# Mutations in a minibinder against a phage tail assembly protein

The binder covered a mostly helical surface of a phage tail assembly protein from unclassified Opitutaceae, where hydrophobic side chains lay among charged and polar ones. The target sequence may represent a single domain of that protein.

Target sequence: MTTIKLKHPFKKADGTECSEVTIRRPLVRDLRIMHNSGGTDFDKEARLAGNLAELSPEDIDRMDGADFLEVSKAAAGFISPRATT

Starting minibinder, 86 residues: SNVTKKEIEELGEKAIEAVKNGEEEPFDTFVQTAFNLALELAKKDPKGKEVAEKVFRLFVYYDPDKVEEAIEDIREIVELLKKLLN

Co-folded model of the target and the binder:
């Protein structure tokens, strides 16, 4: 697991404050869900990052872009060694 | 939200130098600024989403051994953002 403290805390769709995100390691199920999801590769990777962070698509849409980029890079690092170098 | 053409040009130049020197902070600042600007512009022009996707790939799949490719991407992103700011 990797915990990222957000530079820009935000209010989640359920009304609770989110100031940090814990990203779990992916299971095969997470990869299958991402692979079967629609959209561009960007959309699929955003879906994976959200699932590993336990954030809904609505929560992701409320997140500052800089924080989203950090979360996405960490999620990609669990899957691709190239993303961590 | 009030990023100007000149500001994005200056951030891009600093990011290019940072990539050449193996520095992270000016590159990260450019990426964060460019990504948020592209998302804001995407509200009015779908090309903004295409730029945001380019910035996402530049950052997430960054390869420190392919500096020349990163520099070309930074330059392209700056020019696309300048066009969208018109």
């Amino acid at each position: 697991m990797t915990t990222i403290k957000l530079k820009h805390p935000f209010k989640k769709a359920d009304g609770t404050e989110c100031s940090e995100v814990t990203i779990r390691r992916p299971l095969v199920r997470d990869l299958r869900i991402m692979h079967n999801s629609g959209g561009t590769d960007f959309d699929k990777e955003a879906r994976l990052a959200g699932n590993l962070a336990e954030l809904s698509p609505e929560d992701i849409d409320r997140m500052d872009g800089a924080d989203f980029l950090e979360v996405s890079k960490a999620a990609a690092g669990f899957i691709s060694p190239r993303a961590t170098t | 939200s009030n990023v100007t053409k000149k500001e994005i040009e200056e951030l891009g130049e600093k990011a290019i130098e940072a990539v050449k020197n193996g520095e992270e902070e000016p590159f990260d600042t450019f990426v964060q600024t460019a990504f948020n600007l592209a998302l804001e512009l995407a509200k009015k022009d779908p090309k903004g989403k295409e730029v945001a996707e380019k910035v996402f790939r530049l950052f997430v799949y960054y390869d420190p051994d392919k500096v020349e490719e990163a520099i070309e991407d930074i330059r392209e992103i700056v020019e696309l953002l300048k066009k969208l700011l018109n």

At the start, binder helices 2 and 3 lay across the target, with Phe35 and Phe56 against target Phe42, Phe68 and Leu69. Acidic target residues, including Asp43, Glu45 and Glu70, bordered this patch.

All structures and effects were computed, and none was confirmed by experiment. Each step mutated the best binder so far, called the reference, and was compared with it.

## Step 1: F35M and F59Y

The F35M/F59Y variant was predicted to bind less strongly, and the reference was kept. In helix 2, Met35 retained target Gly65 and Leu69 but lost the aromatic neighbours Phe42 and Phe68. In helix 3, Tyr59 preserved the packing of Phe59 and added hydrogen bonds to target Glu70 and Lys73. Lost aromatic packing may have outweighed those bonds, although the mutations were not separated.

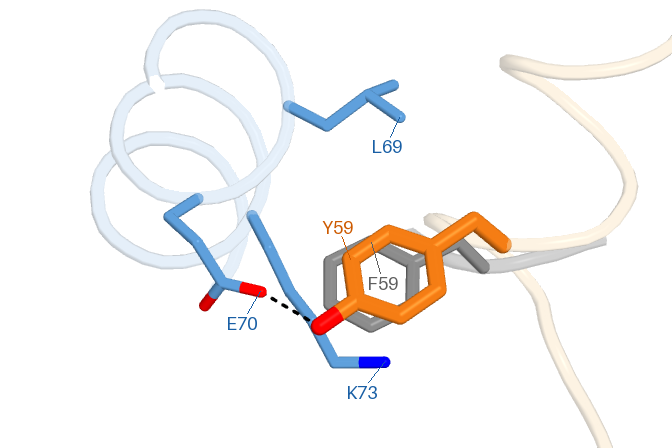
F59Y is shown with target Leu69, Glu70 and Lys73, with the old side chain gray, the new one orange and target residues blue. Here and below, any dashes link polar atoms that lie close in one sampled model; only those that persist from model to model count as bonds in the text.

## Step 2: L39I and V60L

The predicted outcome of L39I with V60L was a loss of binding, and neither was retained. Leu39 in helix 2 had made no consistent contact, whereas Val60 in helix 3 had rested against target Ser72 and Lys73. The variant could not be placed reliably on the target, so crowding by the longer leucine remained a conjecture.

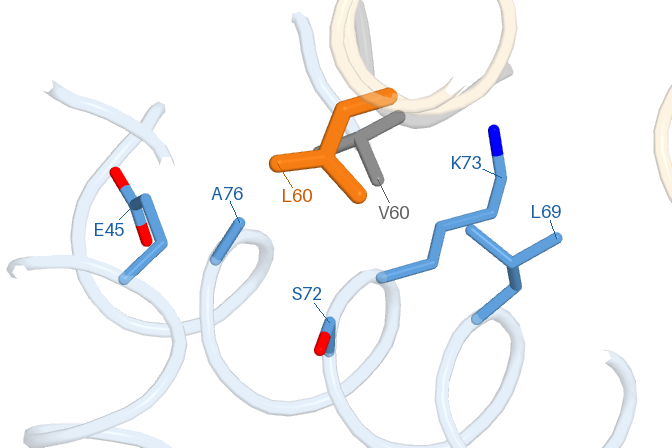
V60L is shown with target Glu45, Leu69, Ser72, Lys73 and Ala76.

## Step 3: E72A

E72A left predicted affinity about unchanged and was not adopted. Binder position 72, in helix 4, had no lasting target contact as either glutamate or alanine.

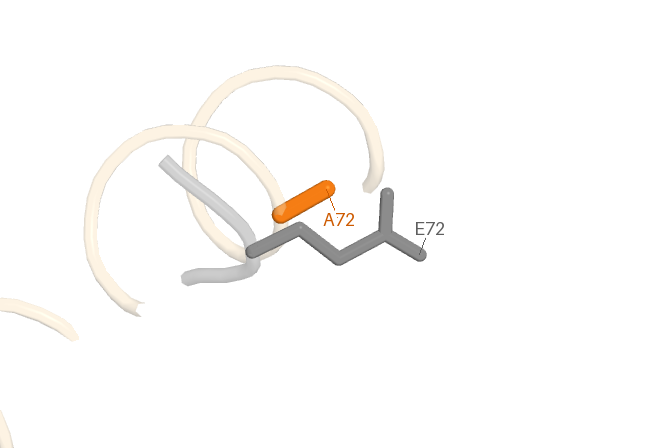
E72A is shown, with no target residue near enough to draw.

## Step 4: L39I and F56Y

Modelled binding after L39I and F56Y was about the same, so the reference stood. Ile39 stayed off the target, and Tyr56 in helix 3 matched the packing of Phe56 against target Phe42, Glu45, Phe68, Leu69 and Ser72. The tolerance of L39I here pointed tentatively to V60L as the liability in step 2.

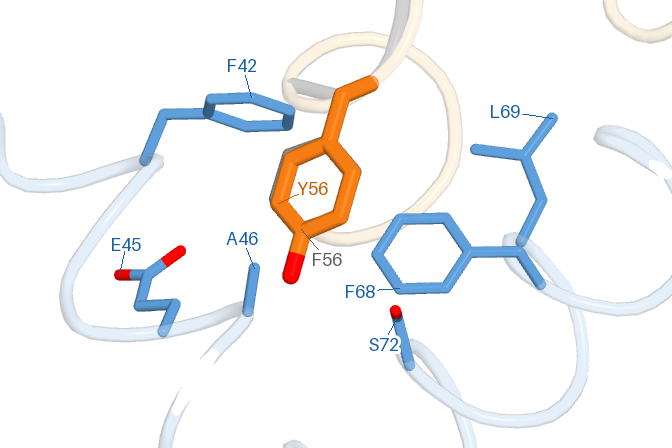
F56Y is shown with target Phe42, Glu45, Phe68, Leu69 and Ser72.

## Step 5: Q32K

The Q32K variant was expected to bind much more strongly and became the reference. Gln32 in helix 2 had contacted only target Ala66. Lys32 kept that contact, lay against target Glu70 and formed a salt bridge with it. Pairing a long, positive side chain with this acid most likely explained the gain.

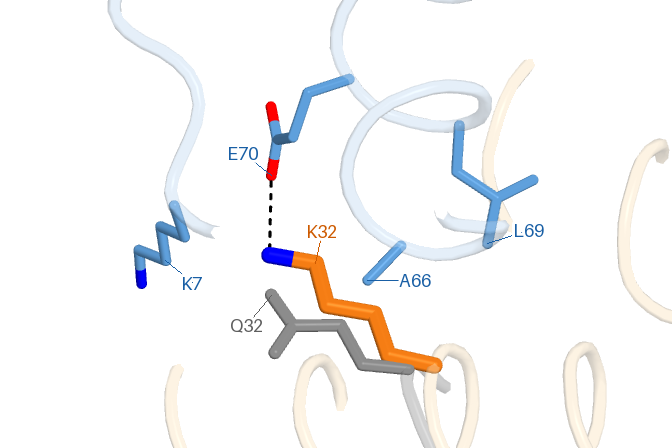
Q32K is shown with target Lys7, Ala66, Leu69 and Glu70.

## Step 6: I71V

The computed outcome of I71V was no real change in binding, and the reference was kept. Neither side chain at this helix 4 position engaged the target consistently.

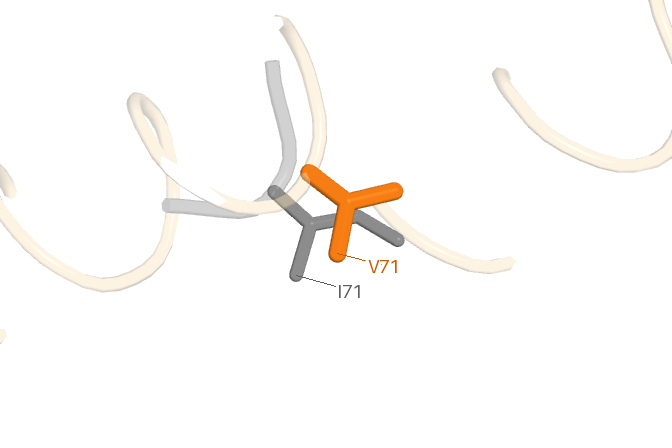
I71V is shown, with no target residue within drawing range.

## Step 7: N36M

N36M sharply lowered predicted affinity and was discarded. Asn36 in helix 2 had hydrogen-bonded to the backbone of target Gly65, whereas Met36 only leaned against that residue. The salt bridge from binder Lys49 to target Asp43 also disappeared. The asparagine amide appeared to provide an anchor that a nonpolar side chain could not replace.

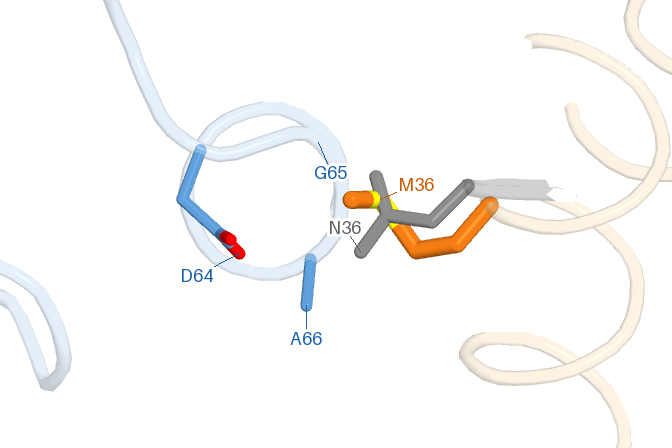
N36M is shown with target Asp64, Gly65 and Ala66.

## Step 8: E53K, F56M and V60I

Predicted binding after E53K, F56M and V60I, all in helix 3, was much weaker, and the reference stood. Lys53 formed salt bridges with target Asp41 and Glu45 but gave up the hydrogen bond of Glu53 to target Thr40. Met56 lost target Phe68 and Ser72, while Ile60 kept the contacts of valine. Binder Tyr61 also lost its hydrogen bond to target Glu45. The new charge pairs apparently did not offset these losses.

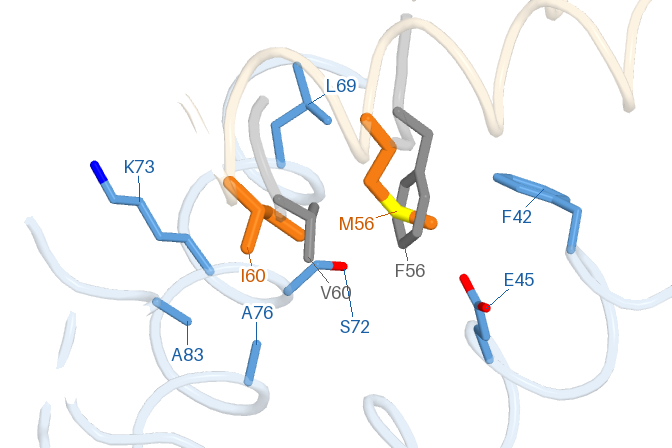
F56M and V60I are shown with target Phe42, Glu45, Leu69, Ser72 and Lys73.

## Step 9: F59L, Y61H and D65N

The F59L/Y61H/D65N variant was predicted to bind far less strongly and was set aside. Leu59 lost the packing of Phe59 against target Glu70 and its backbone hydrogen bond to target Lys73. His61 still bonded to target Glu45, and binder loop position 65 remained out of contact. Binder Lys49 and Glu53 lost target Asp43 and Thr40, respectively. The smaller residue at 59 was a plausible but unproven cause.

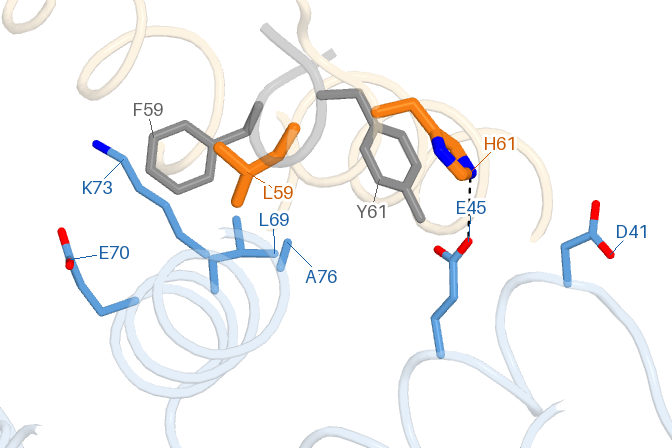
F59L and Y61H are shown with target Glu45, Leu69, Glu70 and Lys73.

## Step 10: F59M

The predicted outcome of F59M was a large loss of binding, so Phe59 was kept. Its ring had spanned target Leu69, Glu70 and Lys73, but methionine reached only Leu69. Binder Val60 also left target Lys73, and the Lys49 salt bridge was lost. This single mutation suggested that a flexible hydrophobic chain could not substitute for the broad phenyl ring.

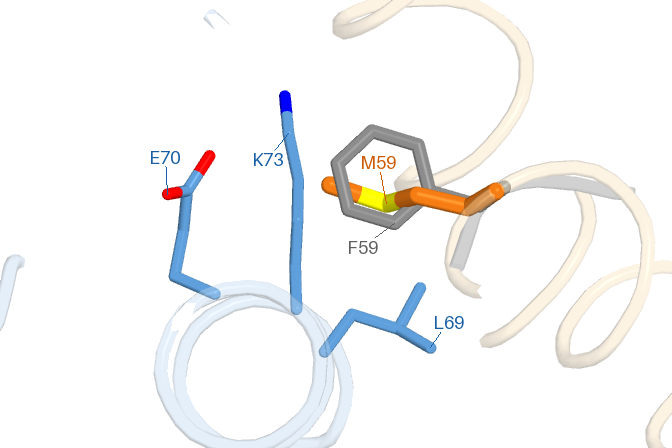
F59M is shown with target Leu69, Glu70 and Lys73.

## Step 11: E53K, F59L and D63N

Together, E53K, F59L and D63N greatly reduced predicted affinity and were dropped. They replaced the binder residues contacting target Thr40 and spanning Leu69 to Lys73, along with a loop aspartate that grazed target Arg82. No dependable bound arrangement emerged, so contacts could not explain the result.

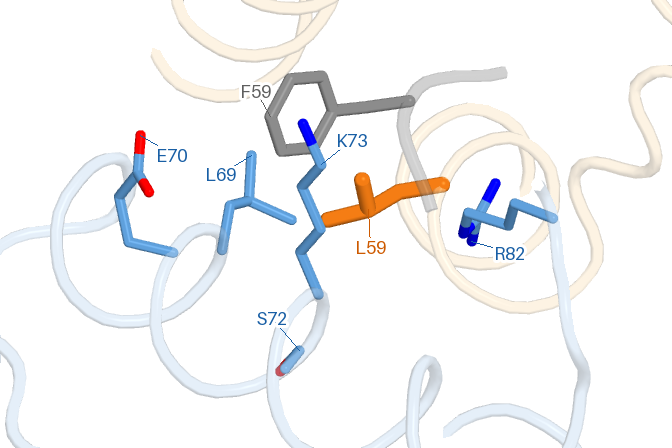
F59L is shown with target Leu69, Glu70, Ser72, Lys73 and Arg82.

## Step 12: V60E and D63S

Computed binding after V60E and D63S was much weaker, and the reference was unchanged. Glu60 lost the packing of valine against target Ser72 and Lys73 and brought a negative charge near target Glu45, which lost its hydrogen bond from binder Tyr61. Ser63 gave up only a marginal contact with target Arg82. Repulsion and lost packing at 60 seemed the likelier explanation.

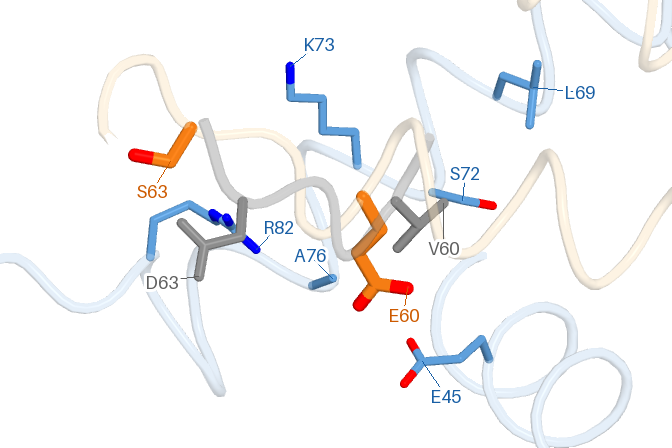
V60E and D63S are shown with target Glu45, Ser72, Lys73 and Arg82.

## Step 13: E53D

The E53D variant was expected to bind about as strongly as the reference and was not adopted. Asp53 still lay against target Thr40 and Phe42, but hydrogen-bonded to the backbone of target Asp41 and Phe42 instead of to Thr40. It no longer sat near target Asp43, and binder Leu39, Phe56 and Arg57 gained packing. These apparent advantages brought no clear net benefit.

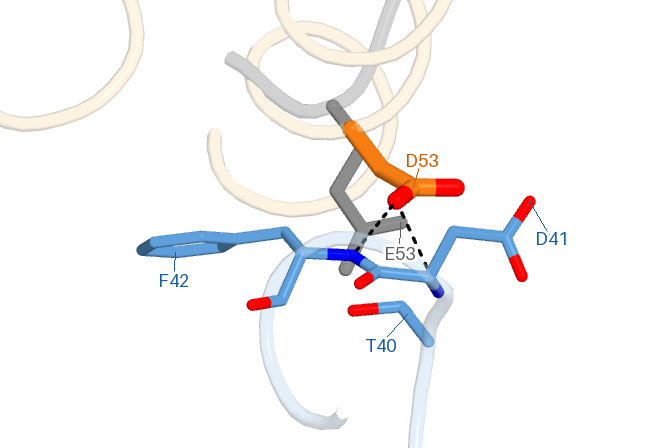
E53D is shown with target Thr40, Asp41 and Phe42.

## Step 14: K32R and Y62L

The modelled outcome of K32R with Y62L was a large loss of binding, and both were rejected. Arg32 kept the salt bridge to target Glu70 but no longer packed against it, and approached the positive target Lys7. In the binder loop, Leu62 lost the light contacts of tyrosine with target Lys73 and Arg82, while Val60 left target Ser72. Either mutation could have been responsible.

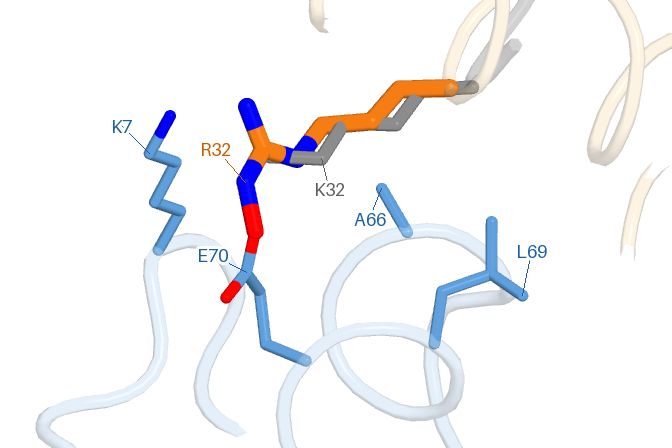
K32R is shown with target Lys7, Ala66, Leu69 and Glu70.

## Step 15: F56H and R57K

F56H with R57K raised predicted affinity, and the variant became the reference. His56 lost target Phe68 but stayed against Phe42, Glu45 and Leu69, and now hydrogen-bonded to Ser72. Lys57 lost the faint contact of arginine with target Asp41. A polar ring may have suited this partly polar site, although F56H was not tested alone.

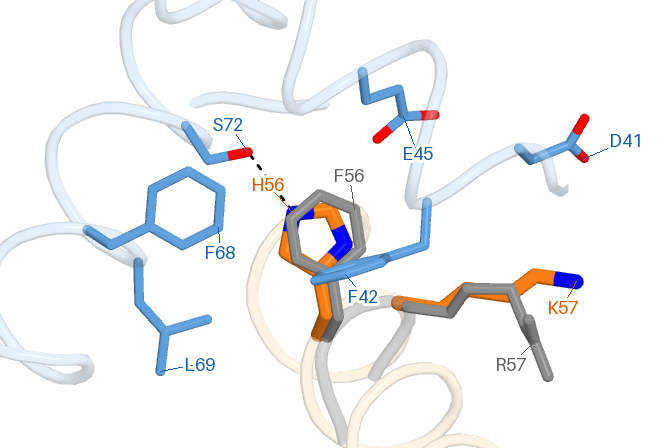
F56H and R57K are shown with target Asp41, Phe42, Glu45, Leu69 and Ser72.

## Step 16: N36S and F59W

Binding after N36S and F59W was predicted to be much weaker, and neither was kept. The shorter Ser36 lost the hydrogen bond to the backbone of target Gly65. Trp59 gained hydrogen bonds involving target Leu69 and Lys73 but lost Glu70, and binder Val60 lost its packing. A new bond from His56 to target Glu45 did not compensate. Both the missing anchor and the bulkier ring could have contributed.

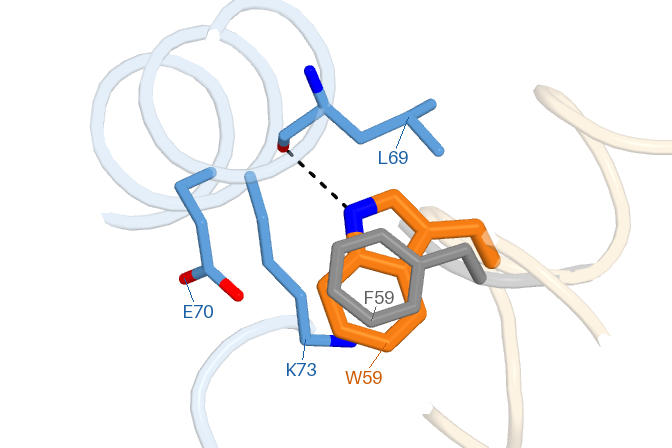
F59W is shown with target Leu69, Glu70 and Lys73.

## Step 17: V31A, K49M and V55I

The V31A/K49M/V55I variant was predicted to bind more strongly and became the reference. In helix 3, Met49 exchanged the salt bridge of Lys49 with target Asp43 for packing against target Phe42. Ala31 in helix 2 only brushed target Leu69, as valine had, and position 55 stayed out of contact. Covering Phe42 was a plausible source of the gain, though it was not isolated. The salt bridge, also lost in several variants with lower predicted affinity, was evidently dispensable here.

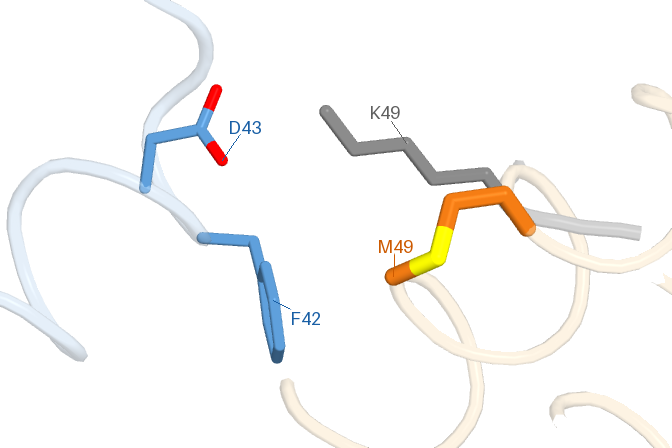
K49M is shown with target Phe42 and Asp43.

## Step 18: E53K and F59R

The predicted outcome of E53K with F59R was a large loss of binding, and the reference stood. Lys53 kept target Phe42 but lost Thr40. Arg59 abandoned target Leu69 and Glu70 and placed its positive charge beside target Lys73. Lost packing and repulsion may have outweighed a new salt bridge from binder Glu24 to that lysine.

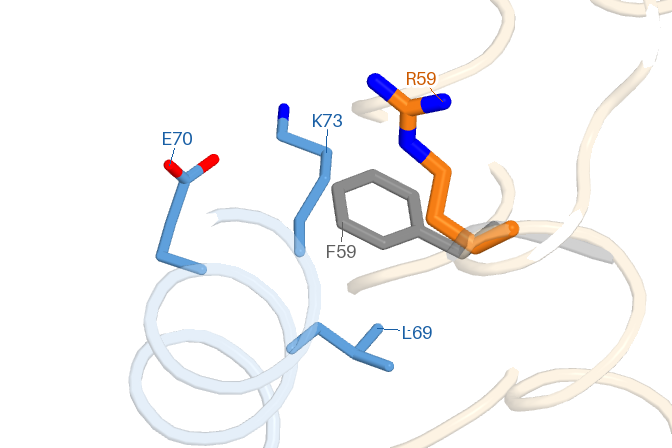
F59R is shown with target Leu69, Glu70 and Lys73.

## Step 19: L39N and V60A

L39N with V60A lowered predicted affinity, and the reference was retained. Asn39 lost a marginal contact with target Gly65. Ala60 only skimmed target Ser72, Lys73 and Ala76, suggesting that it was too small for the space valine had filled.

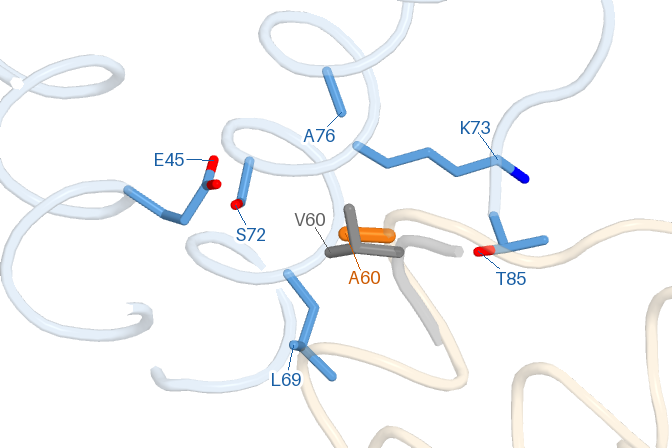
V60A is shown with target Ser72, Lys73 and Ala76.

## Final design

The best design came from step 17 and carried V31A, Q32K, K49M, V55I, F56H and R57K. It was predicted to bind far more strongly than the starting binder, with a confidently modelled interface.

Final sequence: SNVTKKEIEELGEKAIEAVKNGEEEPFDTFAKTAFNLALELAKKDPKGMEVAEKIHKLFVYYDPDKVEEAIEDIREIVELLKKLLN

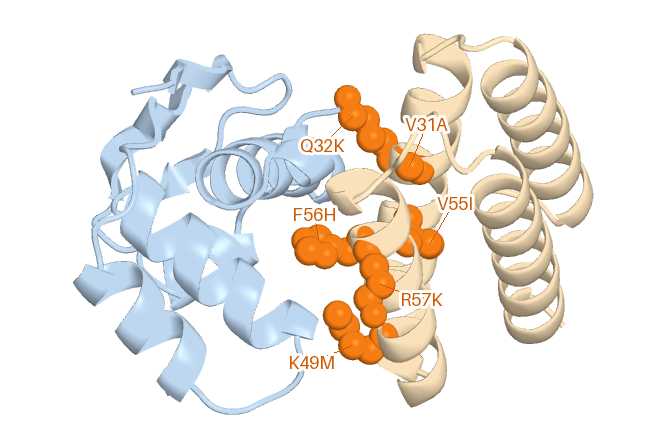
The final complex is shown with the target pale blue, the binder pale orange and the side chains that differ from the start as orange spheres.

## What the target required

The predictions favored a hydrophobic center held by specific polar contacts. The clearest evidence came from single mutations, which supported binder Lys32 against target Glu70, Asn36 bonded to the backbone of target Gly65, and Phe59 across target Leu69, Glu70 and Lys73.

Combined mutations more tentatively favored Phe35 and Met49 against target Phe42, a compact valine at 60, and a ring at 56, preferably histidine bonded to target Ser72. Position 53 accepted either acidic residue beside target Thr40, and Tyr61 supplied a hydrogen bond to target Glu45.

The predictions argued against shortening Asn36 or making it nonpolar, replacing Phe59 or Val60, and introducing lysine at 53, although most of these changes were tested only in combination. Like charges at 59 and 60, beside target Lys73 and Glu45, appeared unfavorable. Extra hydrogen bonds or salt bridges did not reliably help when existing packing was lost.